A methionine lies at the heart of this site on the PTS sugar transporter subunit IIA from Enorma. Around it are an isoleucine and a run of three leucines, forming an oily, helical patch with charged residues nearby. The binder is a nanobody of 117 residues.

Target sequence: MTQVLVLTHGDFAAGIKSSVDLLLGETDDIGIVALHEGDDIVEFKSKVEQKLEGIDDEEGAFVLVDICGGSPYNTIAQCLQGRNIECLAGVNLPMLIEAVMGARSGKSPQELALLCRTSGEEGIVDVRKRLNIA

Starting nanobody: EVQLVESGGGLVQTGGSLRLSCTASGSDVSFFFWGWYRQVPGTQYELVAGIFYNGRTFYEDSVKGRFTISRDNAKNTLYLQMNSLKPEDTGMYYCAGSDLAEAKRSWGQGTQVTVSS

Here is the predicted structure of the unmutated complex.
């Protein structure tokens, strides 16, 4: 089963996981690594590598990060070469729901990258326009 | 308050079928996600199948093609048709739904499914 990982600045990873738990039930198949104020970037990378070392390469990993170009993003980018890992930046709740459901239904990291990008984009809705409010 | 009551579990041989039912009490029951979870003693709950508020279904990979989830809104009942049952499907099956109006999940008491070889 593809392993799902969320890497973010601050408590965002824990927070978005808590929303998934409320909607789908408690999850133990979402790994999180947070970068807090004052954290050592080298130690942060070590924590990310430790999460990845526990993953069978045949299963692979799908990684969601908060913002393109940030430290979590740069860290995971250094880990991609030669590994069965896919990553999307700009995580939102529709993306994480899709990632968890897709992984549980046997989707590969590559399939998740396509599905989650679509779900994330489609989950961004202009509420005024959708409800026809002038 | 939403109350969920499961039924339909039992003992069945490999290759057999069971149909689980989960009836919700309440005239305005509305779940974002309404599904079936199973637990083998000593393990955490595993999501088996579910239905989102918009009708989209989910199936865990090991049950895909064998199990069918459906909902009868008139009866406030969620069904799980389990075909081609295997010993690995043995466990306590719980019905649960996310009630966004109260920001909580409602759980049933469970129904036992035992698949013998």
């Amino acid at each position: 089963m593809t392993q799902v990982l969320v890497l973010t600045h601050g408590d965002f990873a824990a927070g978005i996981k808590s929303s998934v738990d409320l909607l789908l039930g408690e999850t133990d198949d979402i790994g999180i690594v947070a970068l807090h104020e004052g954290d050592d970037i080298v130690e942060f990378k070590s924590k990310v590598e430790q999460k990845l070392e526990g993953i069978d390469d045949e299963e692979g990993a799908f990684v969601l990060v908060d913002i393109c170009g940030g430290s979590p993003y740069n860290t995971i980018a250094q880990c991609l070469q030669g590994r069965n890992i896919e990553c999307l930046a700009g995580v939102n709740l529709p993306m994480l729901i899709e990632a968890v459901m897709g992984a549980r239904s046997g989707k590969s990291p590559q399939e998740l990258a396509l599905l989650c990008r679509t779900s994330g984009e489609e989950g961004i809705v202009d509420v005024r326009k959708r409800l026809n409010i002038a | 308050e939403v109350q969920l009551v499961e039924s339909g579990g039992g003992l069945v041989q490999t290759g057999g079928s069971l149909r689980l039912s989960c009836t919700a009490s309440g005239s305005d029951v509305s779940f974002f996600f309404w599904g079936w979870y199973r637990q083998v003693p000593g393990t955490q709950y595993e999501l088996v199948a579910g239905i989102f508020y918009n009708g989209r279904t989910f199936y865990e990979d090991s049950v895909k093609g064998r199990f069918t989830i459906s909902r009868d809104n008139a009866k406030n009942t969620l069904y799980l048709q389990m075909n081609s049952l295997k010993p690995e499907d043995t466990g306590m099956y719980y019905c649960a739904g996310s009630d966004l109006a109260e920001a909580k999940r409602s759980w049933g008491q469970g129904t036992q499914v035992t698949v013998s070889s």

Every structure and binding effect here is computed, and nothing has been measured. Numbering runs sequentially along each chain, without an antibody scheme.

At the start, the nanobody's CDR1 and CDR2 lay phenylalanines against target L23, L24, I97 and M101, while CDR3 meets target L22 through G25. Each design edits the baseline, the best nanobody so far.

## Design 1: Two edits in CDR2

F52H+R56F ranks worse than the starting nanobody. Binder F52 rests against target L24, I97 and M101, and binder R56 forms a salt bridge with target E98. Histidine makes the first position more polar, and phenylalanine removes the charge from the second. Either could matter, but the variant's placement is too uncertain to tell.

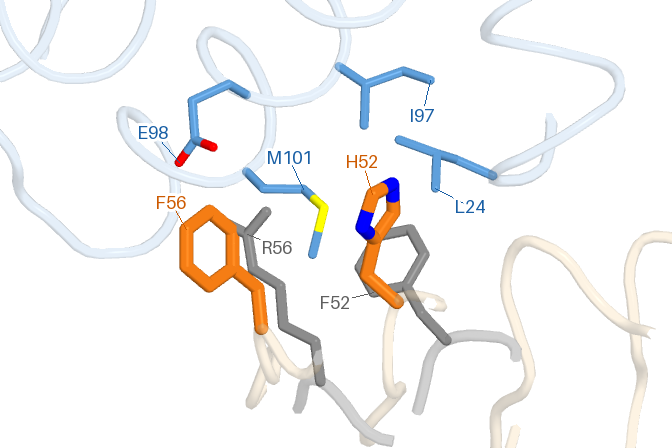
F52H+R56F near target L24, I97, E98 and M101, with old side chains gray, new ones orange and target residues blue. These views use one predicted model apiece and draw its polar contacts as dashes; the discussion ignores those that don't recur across predictions.

## Design 2: Alanine and leucine

Predicted affinity decreases with F52A+S98L. Alanine strips away the CDR2 ring. In CDR3, binder S98 sits against target L23 and hydrogen-bonds to its backbone, which a leucine side chain cannot do. No reliable complex emerges, so a cavity at one position and crowding at the other remain guesses.

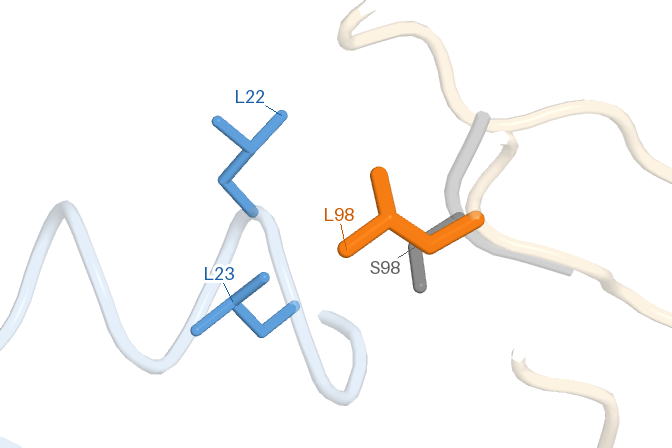
S98L beside target L22 and L23, overlaid on the earlier design's pose.

## Design 3: Arginine in CDR1

F33R+S98M comes out behind in the prediction. Binder F33 covers target L24 and M101, an oily surface with little to offer arginine's charge. Methionine also asks for more room than serine. Both are plausible costs, though the model cannot settle on a binding position.

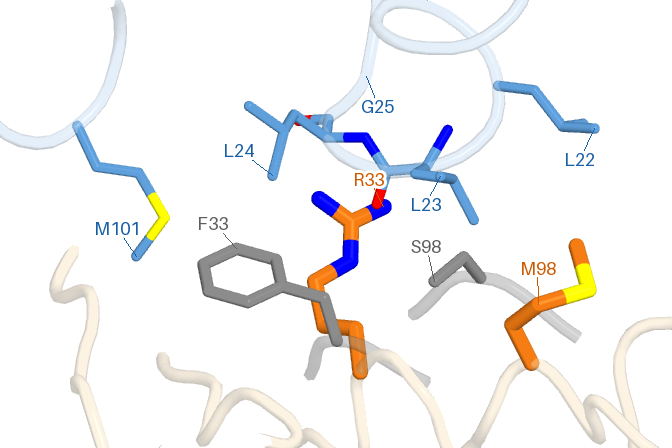
F33R+S98M with target L22 through G25 and M101.

## Design 4: Leucine and lysine

F32L+R105K is predicted to be harmful. Binder F32 touches target L23 and I97. Binder R105, in CDR3, lies along target L22 and G25 and hydrogen-bonds to the L23 backbone. Lysine keeps the charge but lacks arginine's broad hydrogen-bonding tip. That may matter, but the new contacts are unresolved.

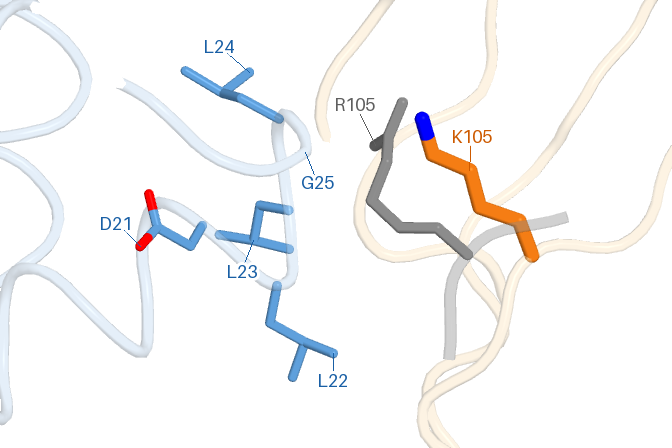
R105K alongside target D21 through G25.

## Design 5: Positions 58 and 98

The pair F58L+S98R ranks worse. Binder F58, in CDR2, leans on target M101 and R104, and leucine offers them a smaller surface with no flat face. Arginine brings bulk and charge next to target L23. The modelled complex is too doubtful to separate these effects.

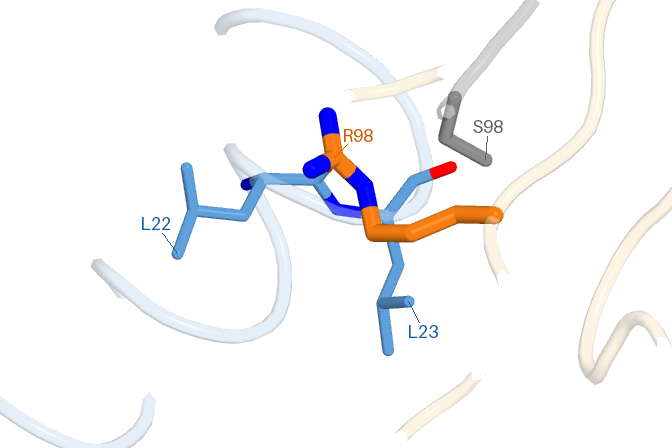
S98R next to target L22 and L23.

## Design 6: Tyrosine and methionine

With F58Y+A103M, predicted affinity decreases. Tyrosine adds a hydroxyl to the ring beside target M101 and R104, while methionine enlarges a CDR3 residue that only grazes target L22. The variant has no dependable docking position, and the old contacts do not explain the loss.

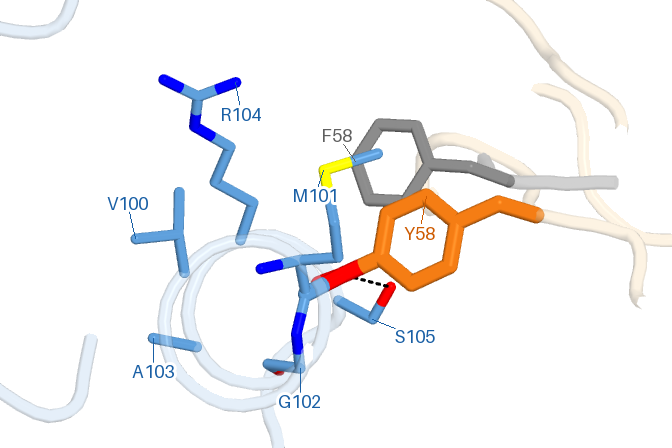
F58Y beside the target stretch from V100 to S105.

## Design 7: An edit in each loop

F32V+F58L+S98N falls behind in the prediction. Smaller side chains replace the rings facing target L23 and I97, and target M101 and R104. Asparagine stays polar but is larger than serine. Thinner packing or crowding could be responsible, although the variant cannot be placed with confidence.

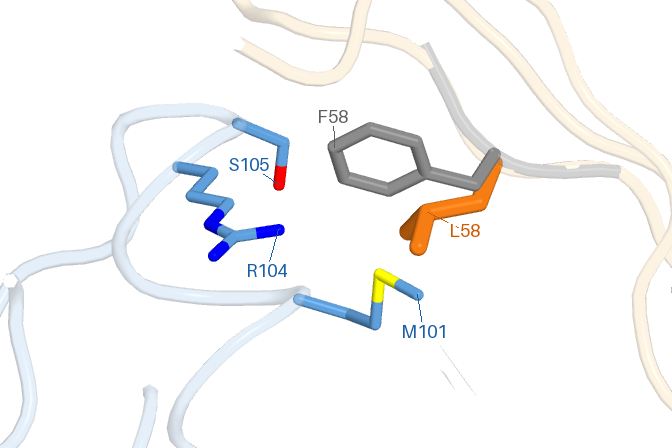
F58L overlaid on the earlier design's pose, near target M101, R104 and S105.

## Design 8: Histidine and methionine

F32H+L100M is predicted to be helpful and becomes the baseline. In CDR3, binder M100 reaches target L22 as well as L23, where leucine met only L23. Binder H32 gives up target I97 and just brushes L23. Meanwhile, binder F33 gains contact with target L23, and binder S98 adds a hydrogen bond to the target L22 backbone.

Flexible methionine may fit across the leucines better, but neither edit is tested alone.

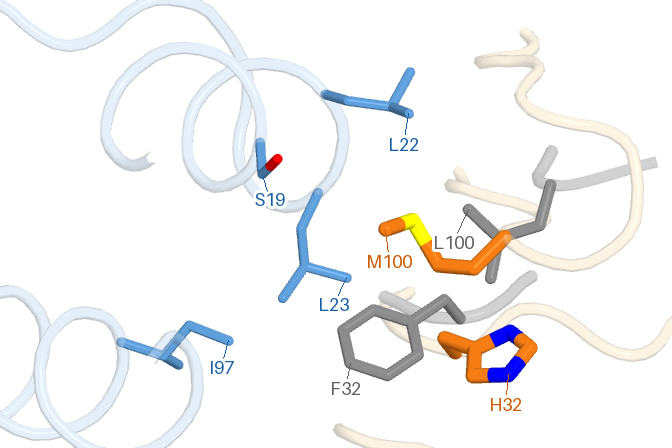
F32H+L100M with target S19, L22, L23 and I97.

## Design 9: The two arginines

Predicted affinity decreases sharply with R56G+R105S. Glycine cannot form the salt bridge to target E98, and serine is probably too short to follow arginine along target L22, L23 and G25. Losing both anchors could explain the drop, though no trustworthy structure confirms it.

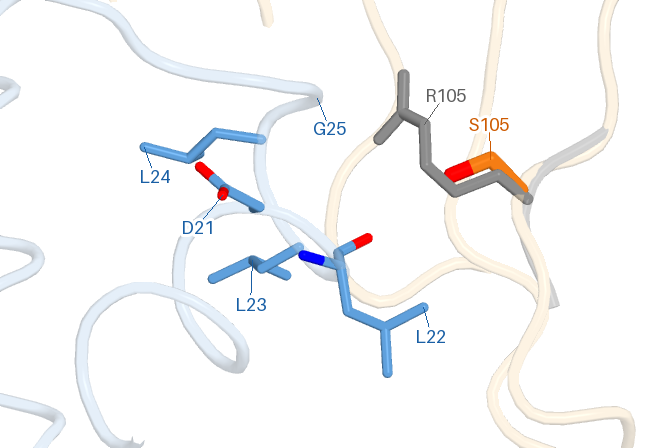
R105S placed on the earlier design's pose, beside target D21 through G25.

## Design 10: Moving a hydroxyl

F58Y+Y59F ranks worse. Binder Y58 keeps contact with target M101 but loses R104, and binder F52 slips off target M101. Position 59, formerly in light contact with target R104 and S105, now skims only S105. The CDR2 packing appears looser, and both designs carrying F58Y have fallen behind.

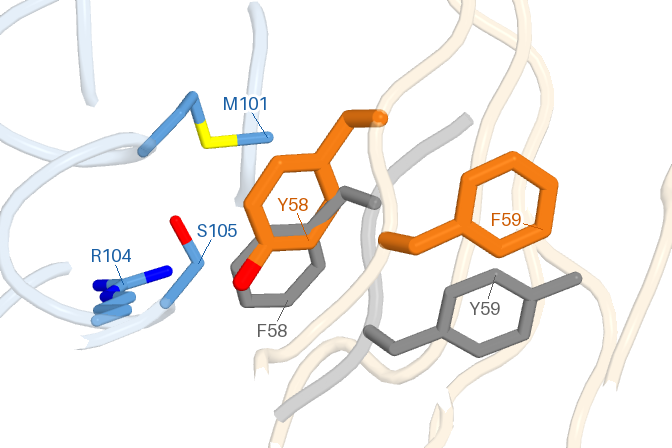
F58Y+Y59F near target M101, R104 and S105.

## Design 11: Glutamine and isoleucine

F58Q+R105I comes out far behind in the prediction. Glutamine puts a polar group where a ring met target M101 and R104. Isoleucine has no side-chain donor for the target L23 backbone. Both look like poor chemical matches, but how the variant would sit is unclear.

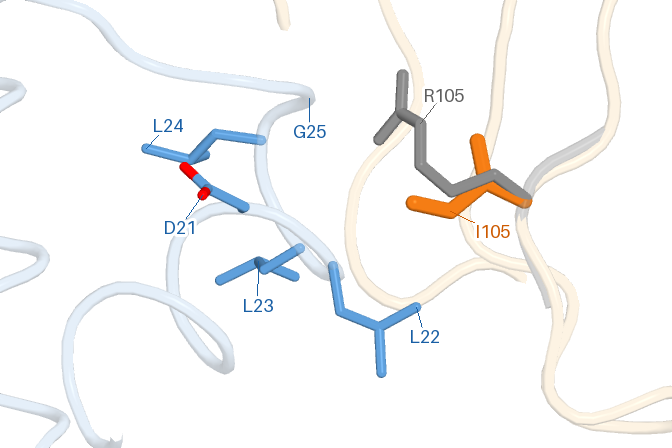
R105I superimposed on the earlier design's pose, with target D21 through G25.

## Design 12: Positions 53, 54 and 100

Y53F+N54D+M100I is predicted to be harmful. The two CDR2 positions have no stable hold on the target before or after. Binder I100 loses methionine's contacts with target L22 and L23, perhaps because its shorter, branched side chain reaches less well. A new hydrogen bond from the binder Y59 backbone to target S105 apparently does not compensate.

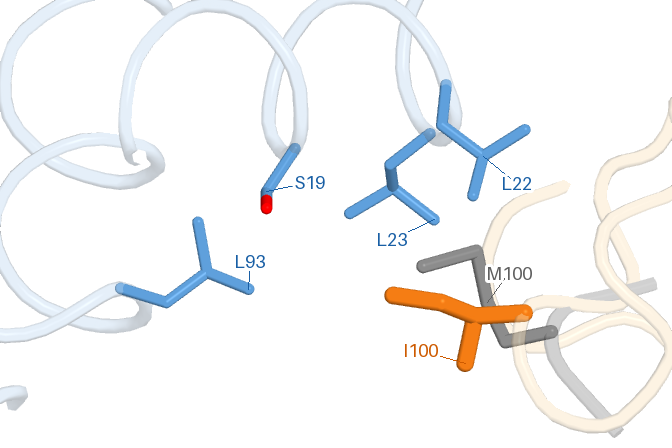
M100I with target S19, L22, L23 and L93.

## Design 13: Three aromatic positions

F33A+F52Y+Y59W ranks far worse. In this baseline, binder F33 covers target L23 and L24, and binder F52 covers target I97 and M101. Alanine removes one ring, tyrosine adds a hydroxyl to the other, and tryptophan enlarges a peripheral residue. Disrupted hydrophobic packing is a reasonable guess, with no firm model to check it against.

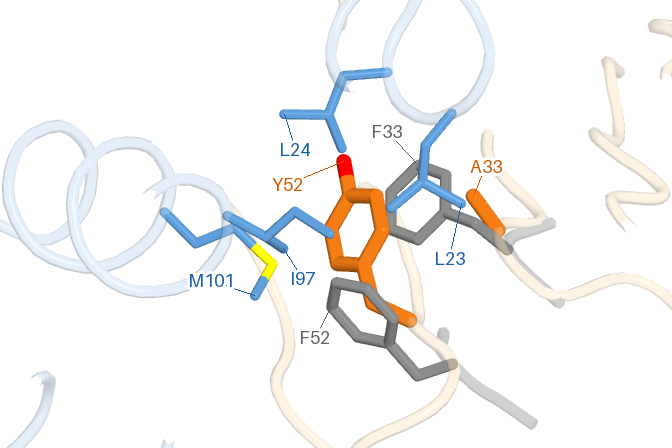
F33A+F52Y near target L23, L24, I97 and M101.

## Design 14: Leucine and glutamate

Predicted affinity decreases steeply for F52L+S98E. Leucine stays oily but lacks the ring facing target I97 and M101. Glutamate puts a larger, negative group where serine hydrogen-bonds to the target L22 and L23 backbone, whose carbonyls would likely repel it. The binding arrangement is again uncertain.

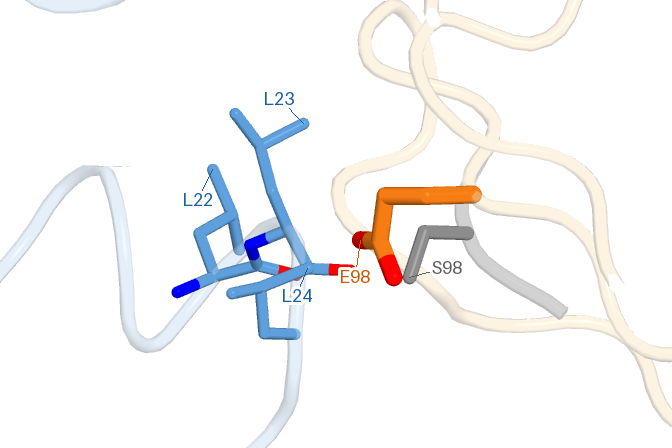
S98E beside target L22, L23 and L24.

## Design 15: Three edits in CDR2

Y53S+R56K+T57I comes out ahead in the prediction and is carried forward. Binder K56 preserves the salt bridge with target E98, suggesting that either positive side chain serves there. Positions 53 and 57 still make no lasting target contact, while binder H32 settles more firmly against target L23. These contacts do not reveal which edit helps.

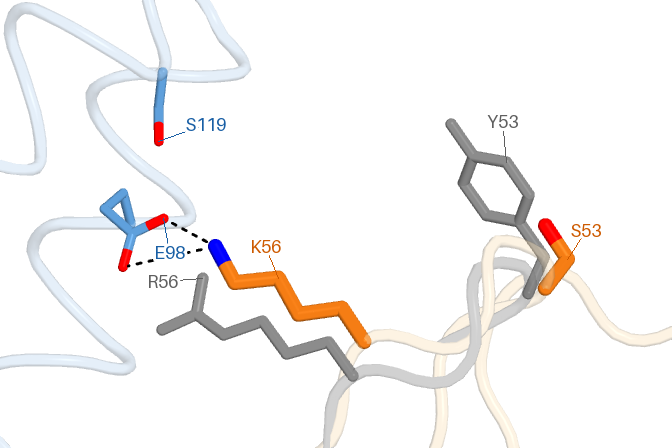
R56K+Y53S with target E98 and S119.

## Design 16: Positions 32, 52 and 98

H32Y+F52N+S98I is predicted to be very harmful. Tyrosine enlarges the residue against target L23, asparagine offers a polar group to oily target I97 and M101, and isoleucine adds bulk beside the target backbone. The complex cannot be modelled reliably, so no single edit takes the blame.

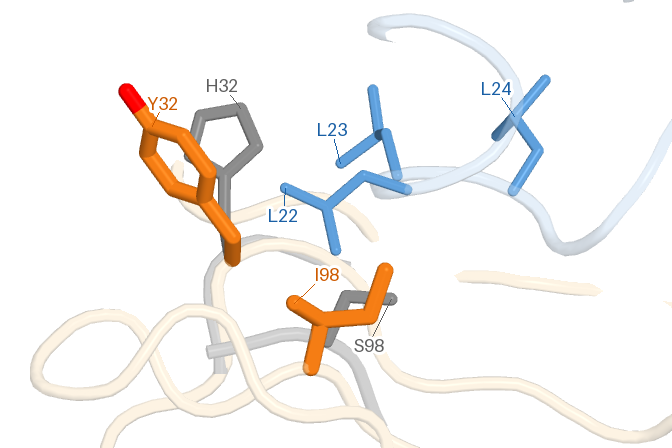
H32Y+S98I laid onto the earlier design's pose, near target L22, L23 and L24.

## Design 17: Two edits in CDR3

Predicted affinity increases with S98A+A101D, making it the new baseline. Binder A98 still touches target L23 but gives up serine's hydrogen bonds, while binder R105 gains one to the target L22 backbone. Binder position 101 has no persistent target contact before or after.

Every larger residue tried at binder position 98 came in a losing design, so small size may matter more than the hydroxyl. The aspartate could also contribute indirectly.

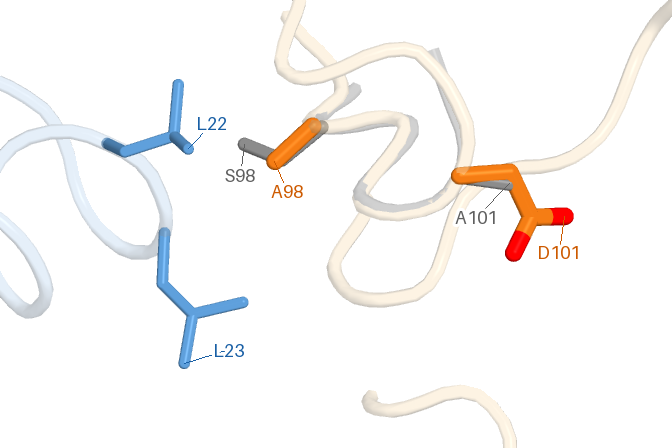
S98A+A101D with target L22 and L23.

## What this target wants

Design 17 is the best overall, ranking far better than the start with a confidently predicted interface. It carries F32H+Y53S+R56K+T57I+S98A+L100M+A101D.

Final nanobody: EVQLVESGGGLVQTGGSLRLSCTASGSDVSFHFWGWYRQVPGTQYELVAGIFSNGKIFYEDSVKGRFTISRDNAKNTLYLQMNSLKPEDTGMYYCAGADMDEAKRSWGQGTQVTVSS

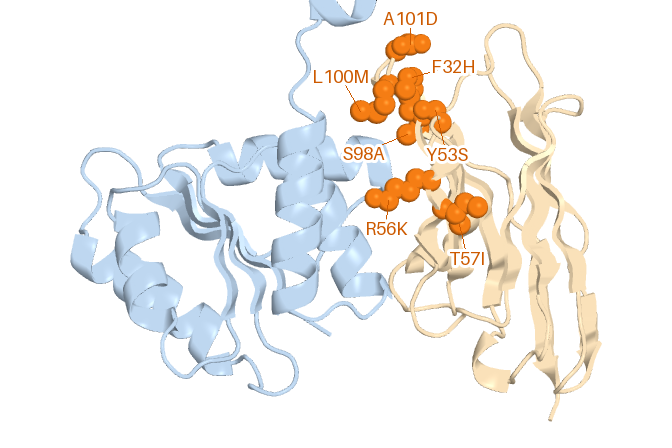
The final complex, with the target pale blue, the binder pale orange and side chains that differ from the start as orange spheres.

The predictions favor phenylalanines at binder positions 33, 52 and 58, surrounding target M101 and reaching its neighbors L23, L24, I97 and R104. Around target L22 and L23, they favor a small residue at binder 98, methionine at 100 and arginine at 105, with histidine accommodated at 32. Binder 56 appears to need a positive charge for target E98.

The unedited framework also contributes in the model. Binder Y37 hydrogen-bonds to the target L24 backbone, binder L47 meets target M101, and binder D61 and K64 hold the target backbone at R104 and S105.

Because edits always came in groups, these preferences are inferences. The predictions argue against replacing those three phenylalanines, even with leucine or tyrosine where tried, and against enlarging binder position 98, removing the charge at 56 or exchanging the arginine at 105.